Side-chain replacements in a minibinder against a Paenibacillus amidase

The target is N-acetylmuramoyl-L-alanine amidase from Paenibacillus.

Target sequence: MSAGSFQLQTEGVINGKPHGGHTKTLESNTEASRPLKGKTIVLDPGHGGKDVGSIGGNGTYEKDVTLPTALKVRDKLLEQGATVVMTRDADTTVSLDARTEISQEENADLFISIHFDAFQTSDVYGMTTYYYKPQNQEIAQKIHEQFLEADLLTKDRGVRFGDYHVIRENTKPAVLLELGYISNKDEEIRMQSQSFQDEISTAIASGVVNCLR

Starting binder sequence: MSEELLVFKKESDIGPWFEVEKGDKVFQFVIKDDELKAMEYNNGEFISDPSELSEEDLEEIYEKVEALLAQ

Modelled complex:
């Protein structure tokens, strides 16, 4: 087996403004098989800091699964040549306005908010993809279809209109992903696993490529 | 009632909206002017028209929404 001289391209990190709390990662000097070259994706791991999000029956905080999931999505998008900007890359509190402002400041080609859903009882499960503006319905559909193609839907809850601040107030193309129910015991376990995070991030990245290349 | 209504409260900065599932159909509502009103639905085919719900369905939805708001 040839070890080969594998070098990860260094990322140009453009530090966010002191007030924003976001980071920018640039893919430098890479050409081959980069269908997202020239595209800017903003990734929005839901909640963070003082906002724990929903809490699973075994005590899992939504904020603690949205972040590692989003970081894997970032890595997959960087492999495809994208510029990726995160609304947070640590356990910090970020306002709803700041999340959309980053998308607009960076002139995002696509904004993706990453969440996990909850219900009062533990028996509801499955994945939903939300859009607000009608022109983003097709983007939401193409991303959601990759979950089906990868056999990741525990239940297909569909692509729906959703009145979430970060997709309503965003002037750039925007979707919000509910990647399972943290209130469901099996999904709470699944969303924490490396295998799920690897698989769902690959599916999300494939959907972005299908939408933007 | 042969088809159970599931009512989901969805959080938003301008107030919650609600998703209702009845079998395979999905409906969406907001509270506006202290009334439960259907959300406007642009060109999506995934959300059903609330006129498909009976008066009894709407009463049950209203009761479940009130219970969720009281939490």
């Amino acid at each position: 087996m040839s070890a080969g001289s594998f070098q990860l391209q260094t990322e140009g990190v453009i530090n966010g403004k002191p007030h924003g709390g976001h980071t920018k990662t640039l893919e430098s000097n890479t050409e081959a098989s980069r269908p997202l070259k020239g595209k800017t994706i903003v990734l929005d791991p839901g909640h963070g800091g003082k906002d724990v999000g929903s809490i699973g029956g075994n005590g899992t905080y939504e904020k603690d699964v949205t972040l590692p999931t989003a970081l894997k999505v970032r890595d997959k998008l960087l492999e495809q040549g994208a510029t990726v900007v995160m609304t947070r890359d640590a356990d910090t509190t970020v306002s709803l306005d700041a999340r959309t402002e980053i998308s607009q400041e960076e002139n995002a080609d696509l904004f993706i908010s990453i969440h996990f859903d909850a219900f009062q009882t533990s028996d509801v499960y499955g994945m939903t993809t939300y859009y607000y503006k009608p022109q983003n319905q097709e983007i939401a559909q193409k991303i959601h279809e990759q979950f089906l193609e990868a056999d990741l839907l525990t239940k297909d809850r569909g692509v729906r209109f959703g009145d979430y601040h970060v997709i309503r107030e965003n002037t750039k193309p925007a979707v919000l992903l509910e990647l399972g129910y943290i209130s469901n015991k099996d999904e709470e376990i699944r969303m924490q696993s490396q295998s799920f995070q690897d698989e769902i991030s690959t599916a999300i990245a494939s959907g972005v490529v299908n939408c933007l290349r | 009632m042969s088809e159970e209504l599931l009512v989901f409260k969805k959080e938003s900065d301008i107030g919650p909206w609600f998703e209702v599932e009845k079998g395979d159909k999905v409906f969406q509502f907001v509270i506006k002017d202290d009334e439960l009103k259907a959300m406007e639905y642009n060109n999506g085919e995934f959300i059903s028209d609330p006129s498909e719900l009976s008066e009894e369905d709407l009463e049950e939805i209203y009761e479940k929404v009130e219970a969720l708001l009281a939490q």

All structures and outcomes here are computed, and none has been tested by experiment.

The first design combines E19R and E45R and ranks far worse than the starting binder. E19, in the binder's second strand, hydrogen-bonds to target Y130 and forms a salt bridge with target R160, whereas loop residue E45 has no stable contact. The variant cannot be placed reliably on the target. Repulsion between R19 and R160 is a likely cause, although the replacements are not separated.

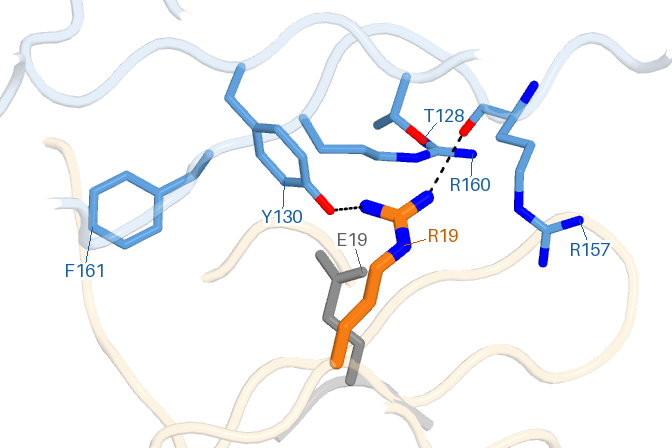
E19R near target Y130, R157 and R160, with the old side chain gray, the new one orange and target residues blue. Dashes in these pictures mark polar contacts in a single prediction; some don't hold up in repeat predictions, and the text doesn't count them.

With F8E and E21Q, the binder is predicted to bind much worse, and its position becomes uncertain. F8, in the first strand, lies against target F119, V124 and Y181, a largely hydrophobic patch ill suited to a carboxylate. E21, in the second strand, pairs with target R157 and R160 through a charge that glutamine lacks. Either change could be responsible.

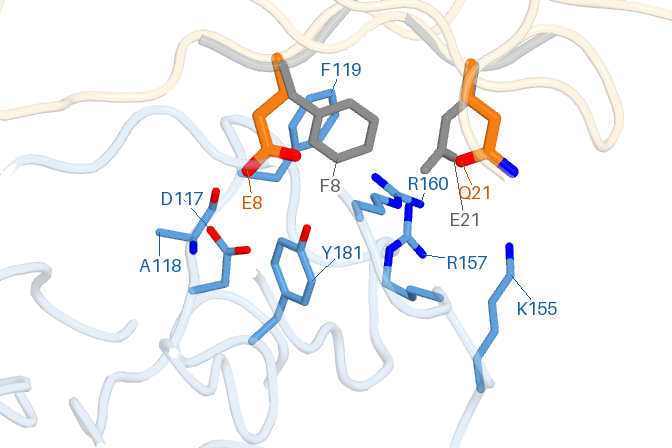
F8E and E21Q overlaid on the earlier pose, near target F119, Y181, R157 and R160.

Pairing F8V with K10P gives a design that ranks worse. The smaller V8 reaches only target F119. Proline, a poor fit for strands, removes binder K10's salt bridge to target D117 and merely grazes Y130 and Y164. New contacts from binder E21 to target K155 and binder L68 to target F119 apparently do not compensate.

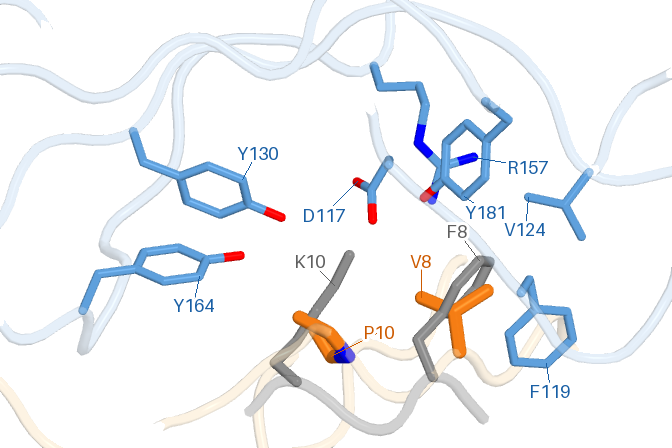
F8V and K10P near target D117, F119, V124 and Y181.

W17L alone ranks far worse. In the binder's second strand, W17 rests on target Y130, G162, D163 and Y164, while the leucine variant has no dependable binding position. A branched aliphatic side chain may be a poor substitute for a flat ring here.

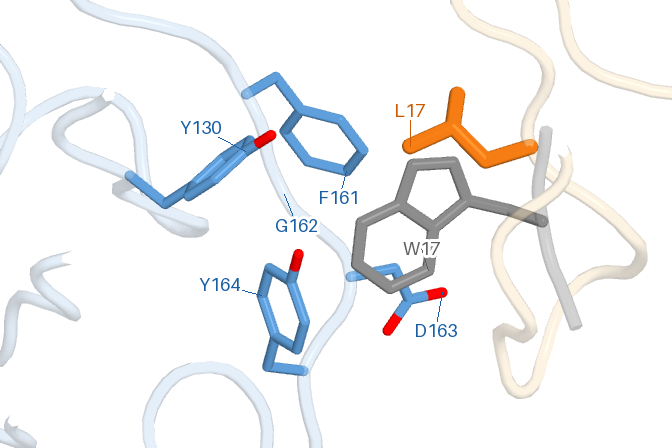
W17L near target Y130, G162, D163 and Y164.

The design carrying E21K is predicted to bind much worse. A positive charge replaces the glutamate that bridges target R157 and R160, and no credible complex emerges. This single replacement suggests that charge complementarity with the arginines matters greatly.

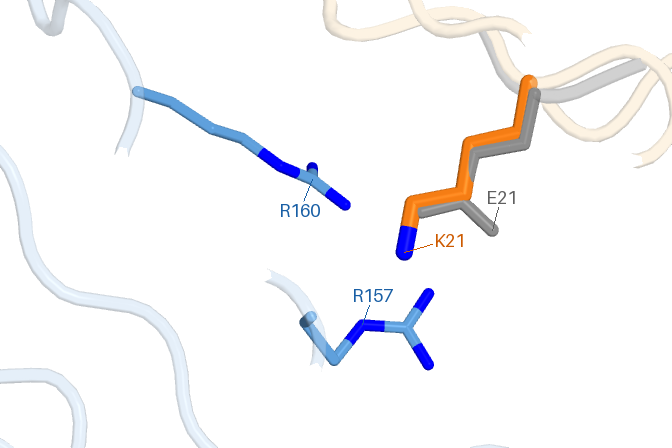
E21K overlaid on the earlier pose, near target R157 and R160.

F8L together with V30T ranks better. L8 keeps target F119 and V124 but leaves Y181, which now hydrogen-bonds to binder K10. Binder L68 gains contact with target F119, while binder N42 loses target P134. Position 30, in the third strand, has no lasting contact as either residue. Leucine may preserve hydrophobic packing while making room for K10, but a contribution from T30 cannot be excluded. Both replacements are carried forward, and this becomes the working design.

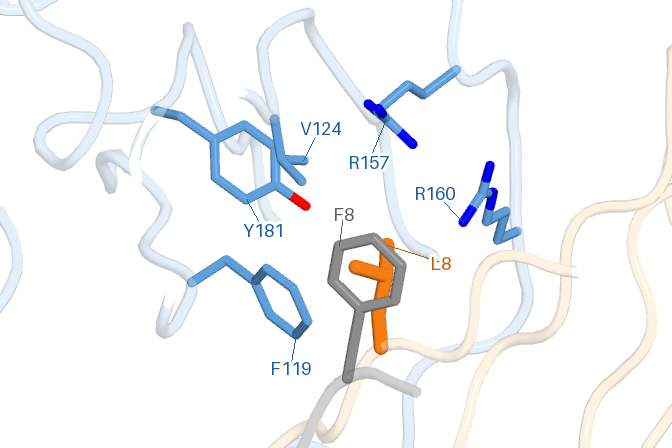
F8L near target F119, V124 and Y181.

Introducing L8H yields a design that ranks far below the working design. H8 touches target F119 and Y181 but not V124, and the K10 hydrogen bond and L68 contact with F119 disappear. The patch seems to prefer a nonpolar residue that spans F119 and V124, as phenylalanine and leucine do.

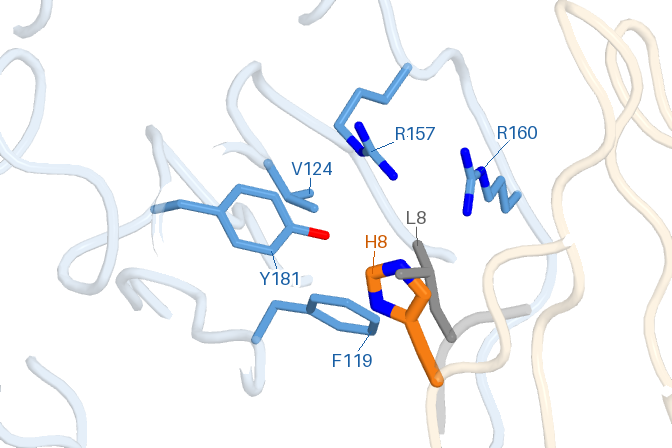
L8H near target F119, V124 and Y181.

For I47K, predicted binding is much worse. I47 sits in a binder loop against target R160, and with lysine there the model finds no convincing placement. Exchanging nonpolar packing for a like charge beside the arginine is a plausible explanation.

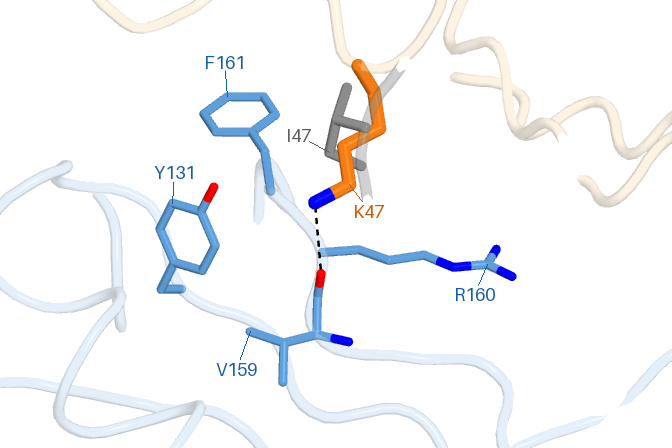
I47K near target V159, R160 and F161.

S12N ranks about level with the working design. Like serine, the asparagine in this binder loop hydrogen-bonds to the backbone of target D163, and it adds another hydrogen bond and packing with that residue. Binder W17 and N42 gain contacts with target Y130 and P134, but binder I14 and F46 lose target R168 and V159. These changes may cancel, and serine is retained.

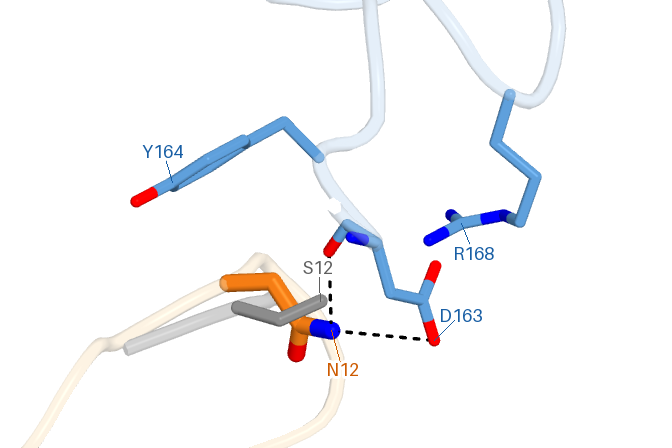
S12N near target D163, Y164 and R168.

With I14R, the design is predicted to bind better. I14, in the same binder loop, lies against target D163 and R168. Arginine forms a salt bridge with D163 and still packs against R168, despite their shared charge. Binder N42 also regains target P134, while binder F46 loses target V159. The new ion pair probably outweighs the repulsion, and R14 joins the working design.

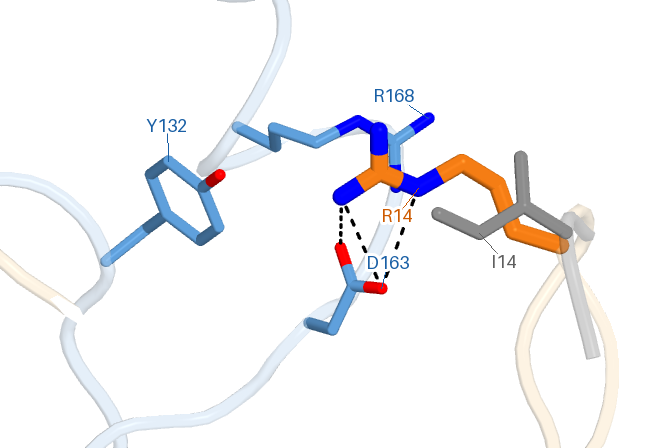
I14R near target Y132, D163 and R168.

E19R, this time with L68I, ranks far worse. Binder E19 engages target Y130 and R160, and L68, in the binder's helix, touches target F119 and Q120. The variant has no reliable placement. The same result in both R19 designs points toward the charge reversal, though neither isolates it.

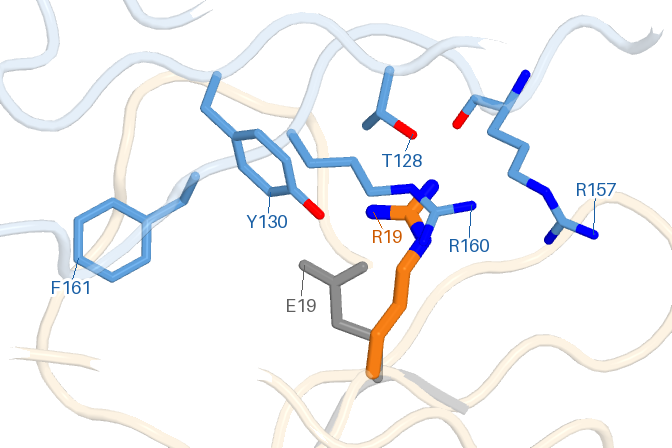
E19R overlaid on the earlier pose, near target Y130, R157 and R160.

V26Q leaves the ranking essentially unchanged. In the third strand, glutamine keeps valine's packing on target R160 and adds a hydrogen bond to the R157 backbone. Binder L6, N42 and I47 lose their contacts with target V124, P134 and R160, perhaps offsetting that gain. The working design keeps valine.

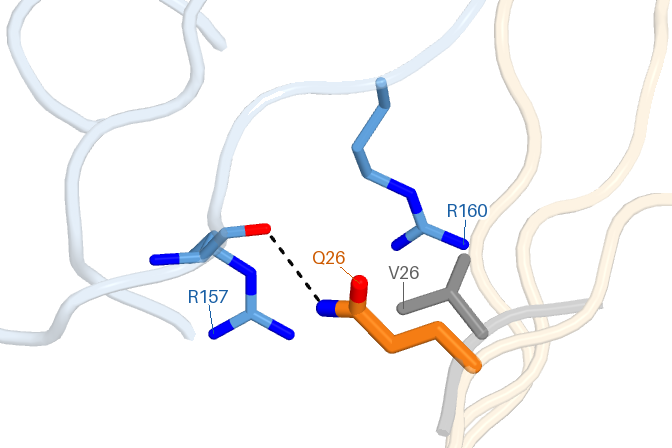
V26Q near target R157 and R160.

The D13Y design is predicted to bind far worse. Binder loop residue D13 hydrogen-bonds to target H165 and forms a salt bridge with R168. Tyrosine packs against target L96 and H165 but makes neither polar interaction, suggesting that added bulk cannot replace the carboxylate.

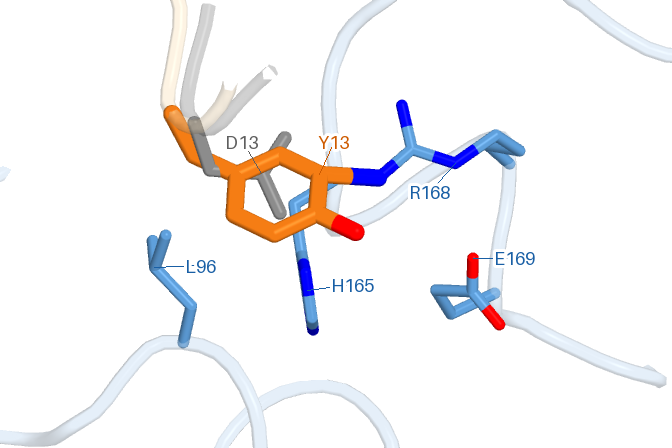
D13Y near target L96, H165 and R168.

After W17H, the design ranks about the same. In the working design W17 covers target G162, D163 and Y164, whereas histidine touches only Y164, and binder N42 and I47 lose their target contacts. These losses do not explain the unchanged ranking. Given the leucine result on the starting binder, ring shape may matter more than size. Tryptophan stays.

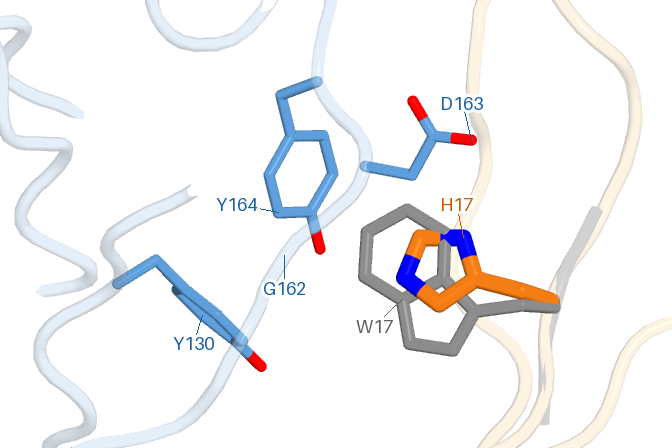
W17H near target G162, D163 and Y164.

The combination of E19W and Y41W ranks worse. W19 spreads over target T128, Y130, R157 and R160 but lacks glutamate's hydrogen bond and salt bridge. In a binder loop, W41 keeps tyrosine's contact with target F161 and adds P134. Binder E21 and I47 both lose their interactions with R160, and binder N42 loses P134. Broader packing seems not to make up for the lost ion pairs, though the replacements cannot be judged separately.

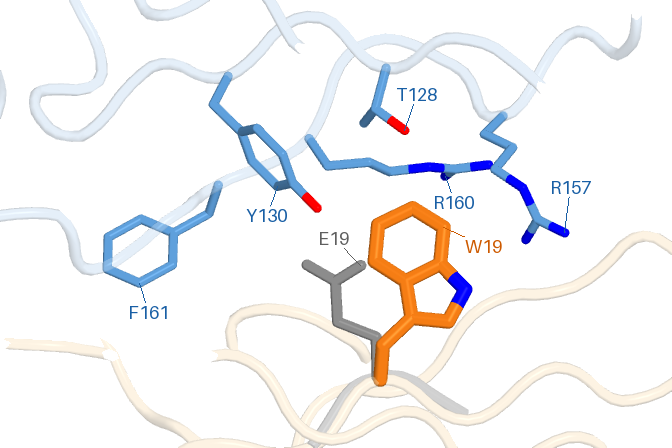
E19W near target T128, Y130, R157 and R160.

K9R with E21K is predicted to bind much worse, and the complex is again poorly defined. K9, in the binder's first strand, only brushes target F119, and arginine preserves its charge. Reversing the charge facing target R157 and R160 is the likelier cause, since E21K alone has the same effect on the starting binder.

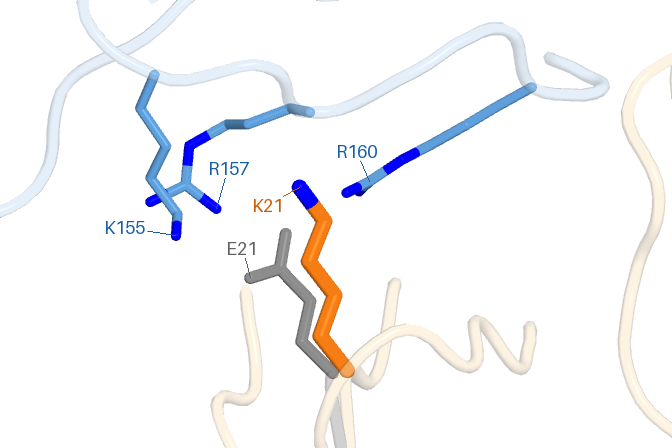
E21K overlaid on the earlier pose, near target K155, R157 and R160.

The best design overall carries F8L, V30T and I14R. It ranks far better than the starting binder, and its interface is predicted with confidence.

Final binder sequence: MSEELLVLKKESDRGPWFEVEKGDKVFQFTIKDDELKAMEYNNGEFISDPSELSEEDLEEIYEKVEALLAQ

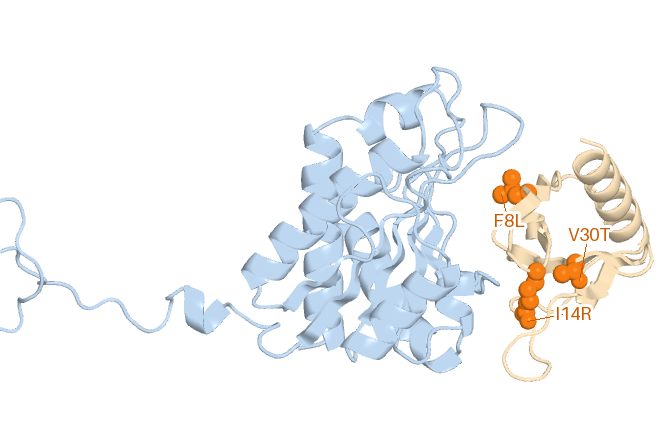
The final complex, with the target pale blue, the binder pale orange and the side chains that differ from the start as orange spheres.

Against this target, the predictions favor acidic residues facing the arginines: binder E19 and E21 at target R160 and R157, and binder D13 at target R168 and H165. They favor basic residues facing the aspartates, with binder R14 at target D163 and binder K10 at target D117. Binder position 8 suits a nonpolar side chain reaching both F119 and V124, with leucine in the best design. Position 17 appears to need a ring against target Y164, and position 47 suits isoleucine against R160. Positions 12 and 26 tolerate asparagine and glutamine without clear benefit. The predictions argue against positive charge near R157 and R160, polar residues at position 8, leucine at 17, and trading salt bridges for aromatic bulk.